Mutating a minibinder against KhpA

Our target was the RNA-binding protein KhpA from Candidatus Paceibacterota, possibly a single domain of it: MKNFVEYLLVRLVDHPDDLVVEEEQTDEGLVVHIKVHADDMGRVIGRSGNVIKAIRKLVQVKAAKDDLQVRVLLDE

The starting binder was: MEEREKELEEKFEIVAEEARRLAEKFGEGIAKIWEEIYEFLIEELEEIEEGSEEYIDALVIFILLMKTFIELVEEMKQ

The predicted pose of the binder on its target:
């Protein structure tokens, strides 16, 4: 899951060197933590959170394919 | 700038239709997920001034997101 999210976001951000994606295994499934450059936060979130919501849905499709439970958290 | 914007808008519509058809063919669950994605992308575009550099950038990014959806669903069918 980490590699998929990295692949997607590296193509979206202006500062790919600052992109950090980490997986955390929890009792409830995987949590994917995303960190981006401050200048990329607006691009990843969208004006009303619509972009990050779309990204979460894409992750949902990938998780269903791989039979995983996954949550996405965008860290500041 | 106007010509590129029009080309990107046309491409956005074409890719969105392809994604919709693929998702509906796959099944009801994937079709609903696609509808949610599409709605988010349209709502975001409606908040951005047409003709702006931000609008052009958003079209490029959203086409990429929609193509990623298509790739994922195509992999699931295999």
């Amino acid at each position: 899951m980490k590699n998929f999210v990295e692949y997607l976001l590296v193509r979206l951000v202006d500062h790919p060197d600052d992109l950090v994606v980490e997986e955390e295994q929890t009792d409830e499934g995987l949590v994917v933590h995303i960190k981006v450059h401050a200048d990329d936060m607006g691009r990843v979130i969208g004006r009303s959170g619509n972009v990050i919501k779309a990204i979460r849905k894409l992750v949902q499709v990938k998780a269903a394919k791989d039979d995983l439970q996954v949550r996405v958290l965008l860290d500041e | 700038m106007e010509e590129r914007e029009k080309e990107l808008e046309e491409k956005f519509e074409i890719v969105a239709e392809e994604a919709r058809r693929l998702a509906e063919k796959f099944g009801e669950g994937i079709a609903k997920i696609w509808e949610e994605i599409y709605e988010f992308l349209i709502e975001e575009l409606e908040e951005i001034e047409e003709g702006s550099e931000e609008y052009i950038d958003a079209l490029v990014i959203f086409i990429l997101l929609m193509k990623t959806f298509i790739e994922l669903v195509e992999e699931m069918k295999q």

However plausible they sound, all the structures and binding outcomes here were computed, and none was measured.

The first candidate carried Glu36Gln+Leu64Ile. In the starting binder, Glu36 on helix 2 formed a salt bridge with target Lys57, and Leu64 on helix 3 lay against target Arg11. The predicted outcome, compared with the start, was a gain. Gln36 now hydrogen-bonded to that lysine, and Ile64 also reached target Leu12. Nearby, binder Thr68 and Glu71 gained hydrogen bonds to target Arg11 and Tyr7, respectively. Helix 3 may have seated better, though neither mutation could be credited alone. This became the parent, the best design so far and the basis for further mutations.

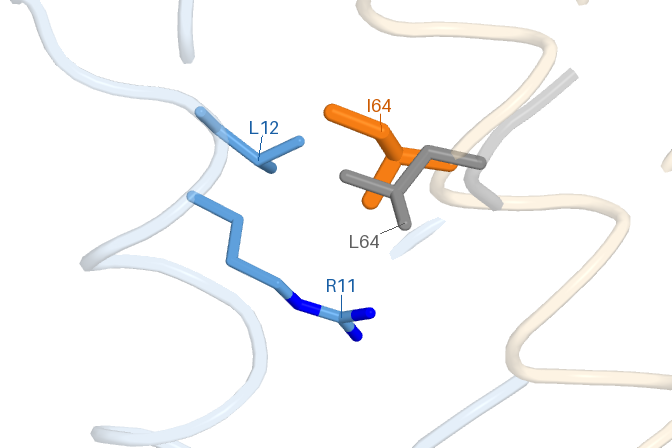
Leu64Ile beside target Arg11 and Leu12, with the old side chain gray, the new one orange and target residues blue. Here and below, any dashes link polar atoms that lie close in one sampled model; some don't hold up in repeat predictions, and the text doesn't count them.

Next came Ile64Glu+Leu72Glu. Binder Ile64 touched target Arg11 and Leu12, while binder Leu72 nestled among target Phe4, Leu58, Val61 and Lys62. This candidate was predicted to bind far less tightly than the parent. It could not be placed reliably on the target, probably because burying charged groups against such greasy residues is costly.

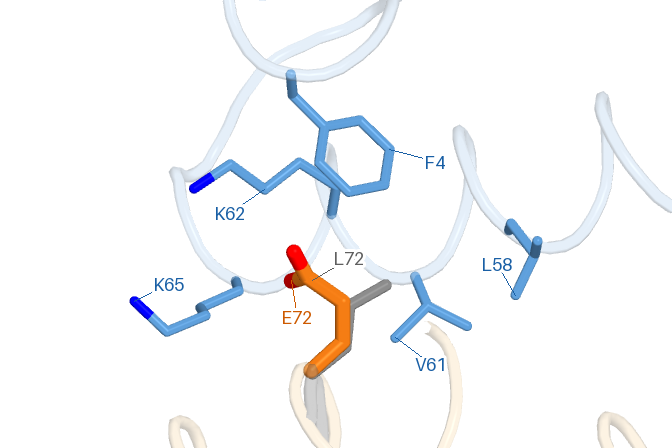
Leu72Glu, overlaid on the parent's pose, with target Phe4, Leu58, Val61 and Lys62.

In Glu43Asn+Met76Leu, the original glutamate grazed target Asn50 and the methionine rested on target Lys65. With these mutations, the modelled binder held the target about as firmly. Both replacements made similar contacts, suggesting some tolerance at these positions, and the parent stayed.

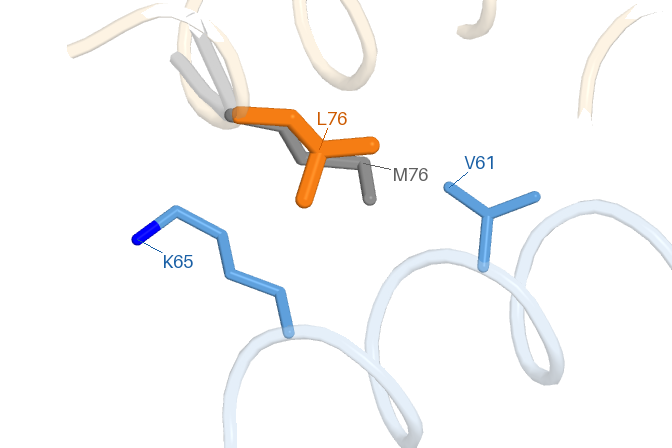
Met76Leu near target Val61 and Lys65.

Leu72Gly+Glu75Gln changed the leucine facing the target's hydrophobic patch around Phe4, and a glutamate that brushed target Lys65. The pair left a far weaker binder in the prediction. No dependable bound arrangement emerged. Glycine has no side chain to cover that patch and tends to loosen helices, so either effect could have contributed.

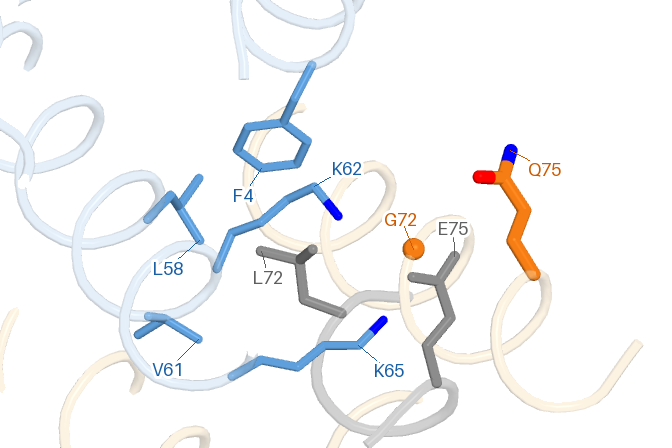
Leu72Gly+Glu75Gln with target Phe4, Leu58, Val61, Lys62 and Lys65.

Then came Glu47Asp+Phe69Ile. Binder Glu47 lay against target Arg47, shared a backbone hydrogen bond with it, and also bonded to target Ser48. Binder Phe69 touched target Leu58. The computed outcome against the parent was a large loss. Asp47 made no lasting contact, perhaps because aspartate is one carbon shorter. Ile69 kept its partner, but binder Leu65 lost target Leu8 and binder Thr68 lost its hydrogen bond, so altered packing along helix 3 may also have mattered.

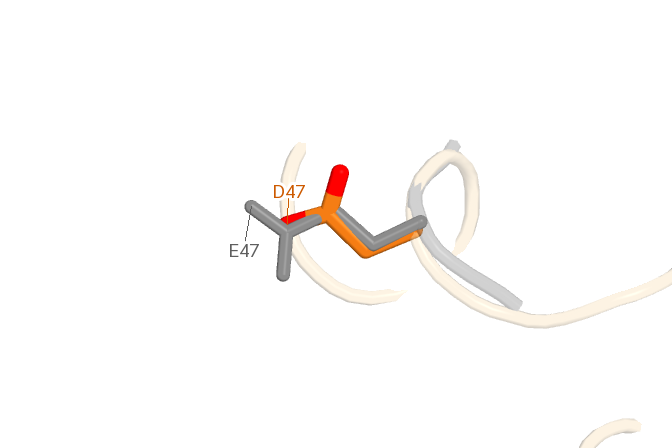
Glu47Asp, with the parent overlaid on the candidate's pose.

Phe40Asn+Glu54Gly replaced a ring spanning target Asn50, Lys53, Ala54 and Lys57, and a glutamate salt-bridged to target Arg47. This candidate was expected to bind less tightly than the parent. Asn40 reached only target Asn50, and the salt bridge was gone. Either the shrunken contact surface or the missing charge pair could have been responsible.

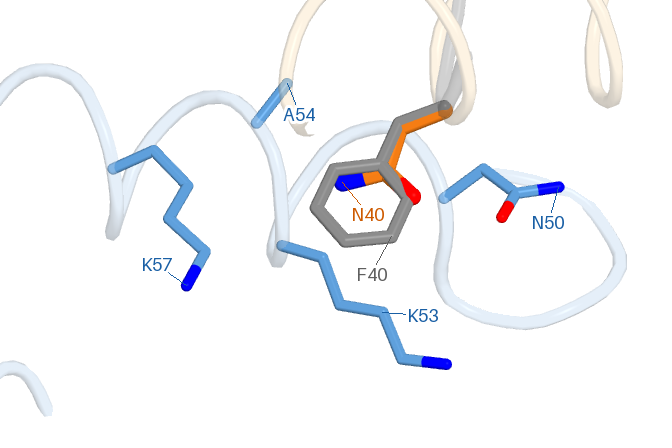
Phe40Asn with target Asn50, Lys53, Ala54 and Lys57.

Phe40Ala+Thr68Ile changed the same ring, along with a threonine that touched target Phe4, Leu8 and Leu58 and hydrogen-bonded to target Arg11. With both, the modelled binder held the target less firmly. Ala40 retained only target Asn50. Ile68 met target Phe4, Tyr7 and Leu8 but had no hydroxyl for the hydrogen bond. Each change plausibly cost something.

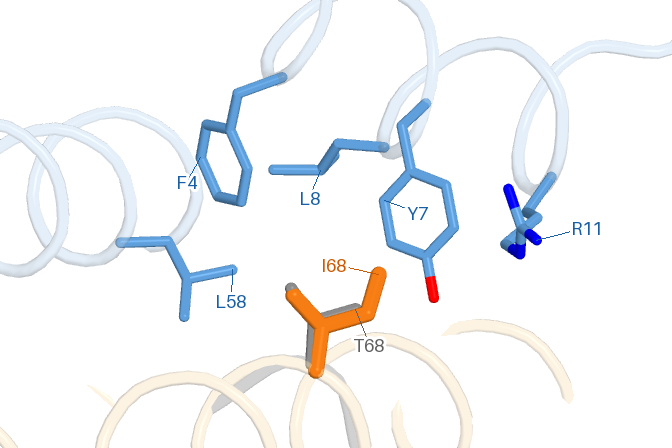
Thr68Ile among target Phe4, Tyr7, Leu8, Arg11 and Leu58.

Phe69Pro+Leu72Phe altered two helix 3 residues that both leaned on target Leu58. It left a far weaker predicted binder, with no trustworthy placement on the target. Proline lacks the backbone hydrogen a helix relies on and probably distorted it, while the bulkier ring at position 72 may have crowded its surroundings.

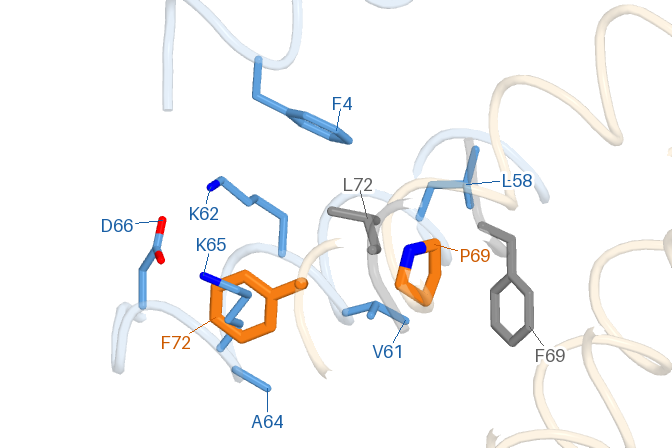
Phe69Pro+Leu72Phe, overlaid on the parent's pose, near target Phe4, Leu58, Val61 and Lys62.

Glu7Arg+Glu47Gln involved a helix 1 residue with no regular target contact, and the glutamate that engaged target Arg47 and Ser48. The predicted outcome, with the parent as the comparison, was a gain. Gln47, about as long as glutamate but neutral, kept the same interactions, and Arg7 found no partner. The contacts therefore did not explain the gain or show which mutation produced it. Both were carried forward in the new parent.

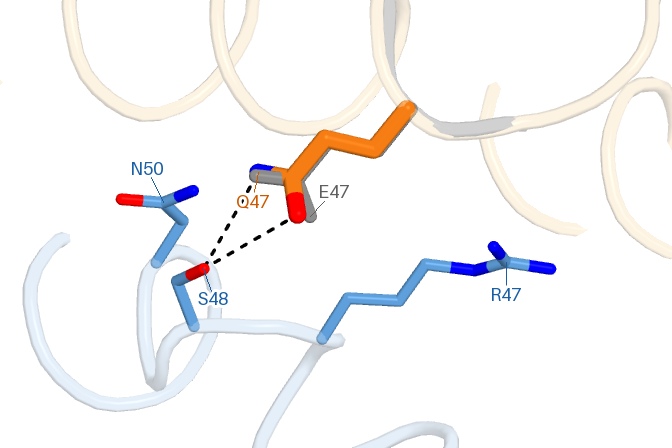
Glu47Gln beside target Arg47, Ser48 and Asn50.

The following candidate was Glu43Asn+Lys67Glu. In this parent, Glu43 rested against target Asn50, and binder Lys67 had no consistent partner on the target. The candidate was predicted to bind about as tightly and was not kept. Asn43 only skimmed the target and Glu67 stayed unengaged, suggesting that close contact at position 43 mattered little.

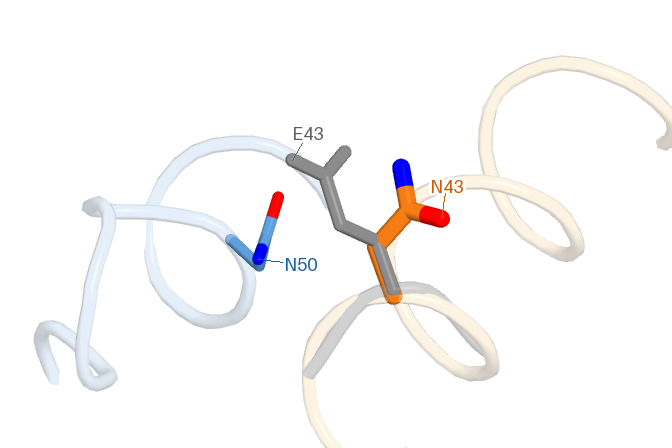
Glu43Asn next to target Asn50.

Phe40Leu+Thr68Ile revisited the ring lying over target Ala54 and the threonine bonded to target Arg11. With this pair, the binder held the target less firmly in the prediction. Leu40 preserved all the ring's partners, while Ile68 again gained target Tyr7 and gave up the hydrogen bond. That cast suspicion on position 68, although leucine might also have been a poorer fit than the flat ring.

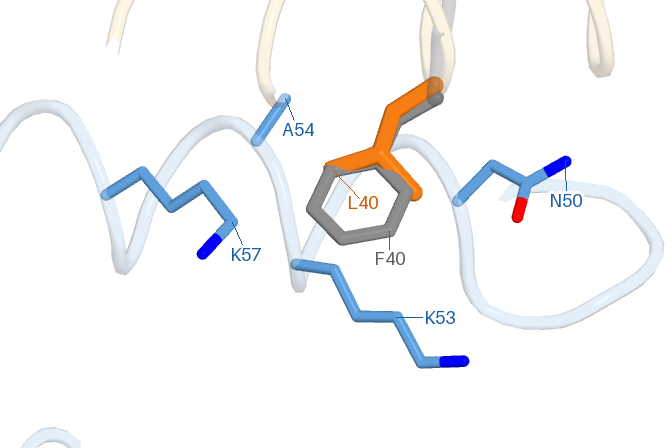
Phe40Leu with target Asn50, Lys53, Ala54 and Lys57.

In Lys6Ile+Ile33Thr, the original lysine made no sustained target contact, and the isoleucine sat against target Val61. The mutations left a roughly equal predicted binder, so the parent remained. Thr33 only just reached that valine, which suggested that this hydrophobic contact contributed little.

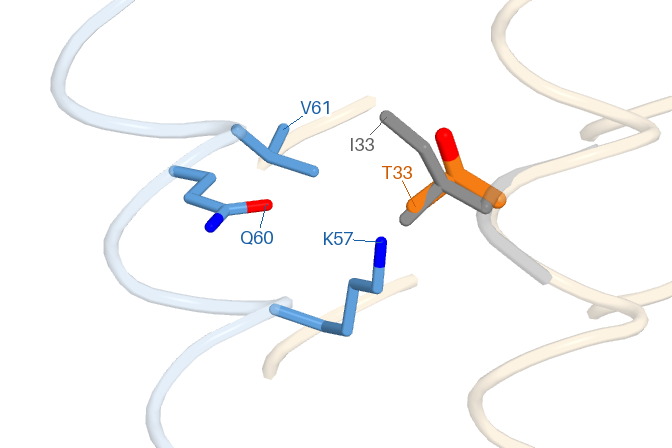
Ile33Thr near target Lys57, Gln60 and Val61.

Ile14Glu+Thr68Ile paired a helix 1 position outside the interface with the threonine touching target Phe4, Leu8 and Arg11. The computed outcome relative to the parent was a loss. Once more, Ile68 added contact with target Tyr7 and dropped the hydrogen bond. Every candidate carrying it had now fared worse, pointing to a preference for threonine, though Glu14 might have unsettled the binder's own fold.

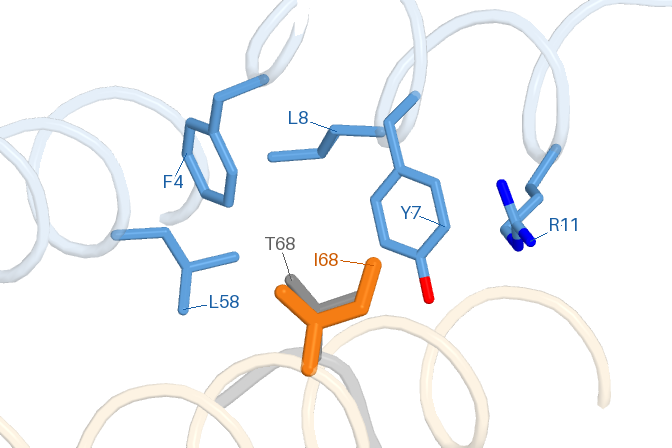
Thr68Ile with target Phe4, Tyr7, Leu8, Arg11 and Leu58.

Next was Glu44Lys+Leu65Tyr. The glutamate lay along target Gly46, Arg47, Asn50 and Val51, hydrogen-bonding to the arginine's backbone, and the leucine touched target Leu8 and Leu58. This candidate was expected to bind far less tightly than the parent. There was no reliable complex to inspect, but lysine may have been repelled by the positively charged loop, and tyrosine may have been too large for the leucine's space.

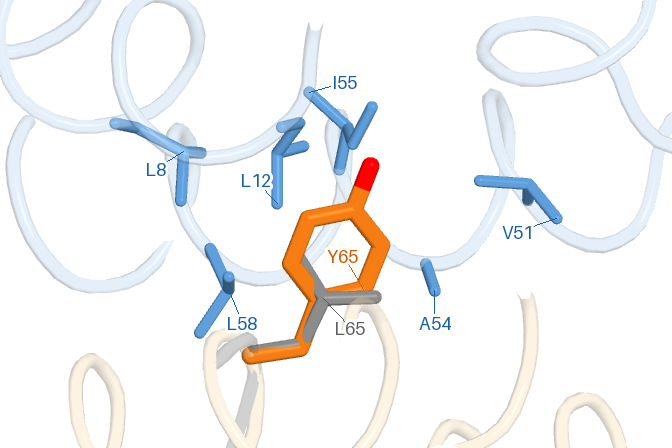
Leu65Tyr, overlaid on the parent's pose, among target Leu8, Leu12, Ile55 and Leu58.

Ile30Lys+Thr68Glu changed an isoleucine that grazed target Val61 and the threonine bonded to target Arg11. With these, the modelled binder held the target far less firmly. Glu68 did form a salt bridge with that arginine, but the binder's Glu71, Leu72 and Glu75 lost their respective interactions with target Tyr7, Leu58 and Lys65. A charge pressed against target Phe4 and Leu8 may have cost more than the bridge repaid, although Lys30 could have shared the blame.

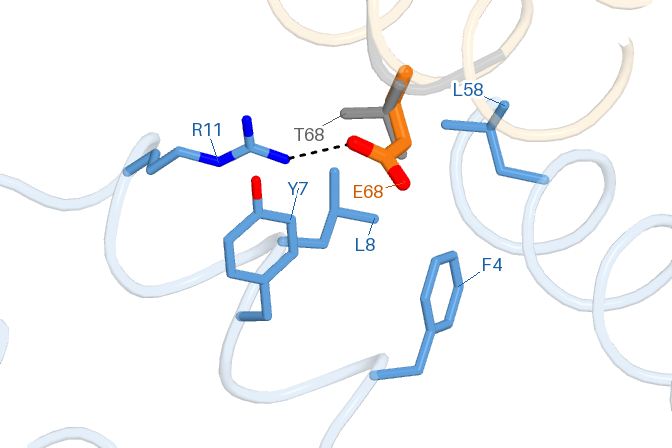
Thr68Glu among target Phe4, Tyr7, Leu8, Arg11 and Leu58.

Glu43Arg+Leu72Ala replaced the glutamate beside target Asn50 and the leucine amid target Phe4, Leu58, Val61 and Lys62. It left a much weaker predicted binder, whose position on the target was uncertain. Alanine suits helices, so lost hydrophobic bulk seemed likelier than a damaged backbone. Arginine at position 43, however, was never tested separately.

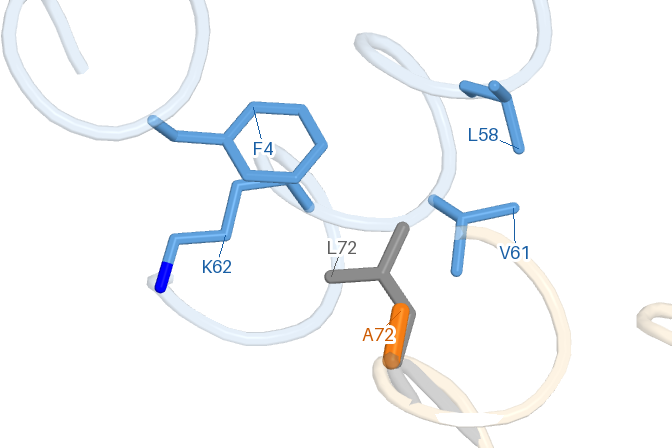
Leu72Ala, overlaid on the parent's pose, with target Phe4, Leu58, Val61 and Lys62.

In Ile37Phe+Glu75Gln, the original isoleucine contacted target Lys57 and Leu58, and the glutamate touched target Lys65. The predicted outcome against the parent was a loss. Phe37 additionally reached target Ala54, and Gln75 kept its partner. Binder Ile33 and Leu65 gained contacts too, but binder Glu71 lost its bond to target Tyr7, and binder Leu72 lost target Leu58. The larger ring may have nudged helix 3 aside, or removing a negative charge near a lysine may have hurt.

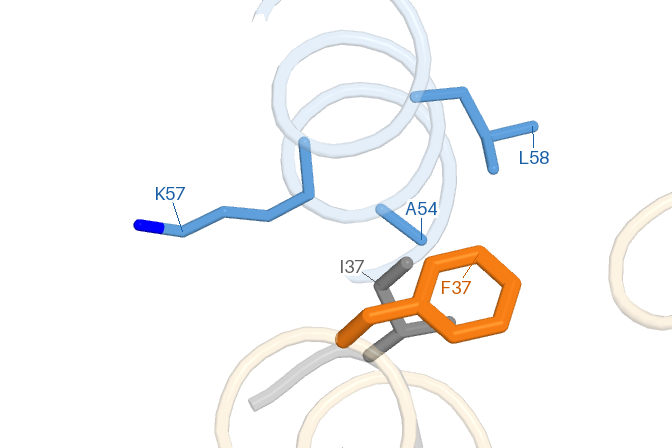
Ile37Phe beside target Ala54, Lys57 and Leu58.

Phe69Gln+Met76Tyr changed the residues resting on target Leu58 and Lys65, respectively. This candidate was predicted to bind far less tightly than the parent. No convincing complex was found. Polar glutamine probably suited the hydrophobic surroundings poorly, though the bulky tyrosine may also have interfered.

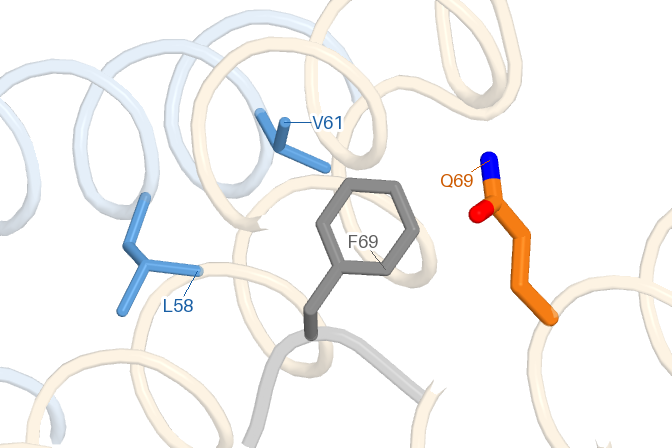
Phe69Gln, overlaid on the parent's pose, near target Leu58 and Val61.

The best design overall therefore carried Glu7Arg+Glu36Gln+Glu47Gln+Leu64Ile. It had a confidently modelled interface and was predicted to bind far better than the start.

Its sequence was: MEEREKRLEEKFEIVAEEARRLAEKFGEGIAKIWEQIYEFLIEELEQIEEGSEEYIDALVIFIILMKTFIELVEEMKQ

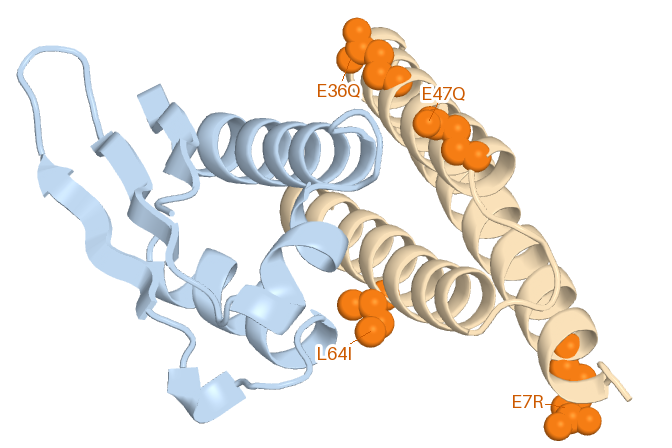
The whole final complex, with the target pale blue, the binder pale orange and the side chains changed from the start as orange spheres.

So what did KhpA want from a binder? The predictions favored a hydrophobic face on helix 3, with Ile64, Leu65, Phe69 and Leu72 covering the target's Phe4, Leu8, Leu12, Leu58 and Val61. The most consistent signals were for leucine at position 72 and for threonine at 68, which combined close packing with a hydrogen bond to target Arg11. On helix 2, they favored Ile37 and a broad Phe40 ring, Gln36 bonding to target Lys57, and Glu44 and Gln47, polar side chains long enough to engage the target's loop around Arg47. Binder positions 33, 43 and 76 tolerated modest changes.

Because mutations came in pairs, these preferences remained inferences. Still, the predictions argued against putting charge or proline into the hydrophobic face, trimming its side chains, or forcing in larger rings, and an added contact or salt bridge was no guarantee of a better design.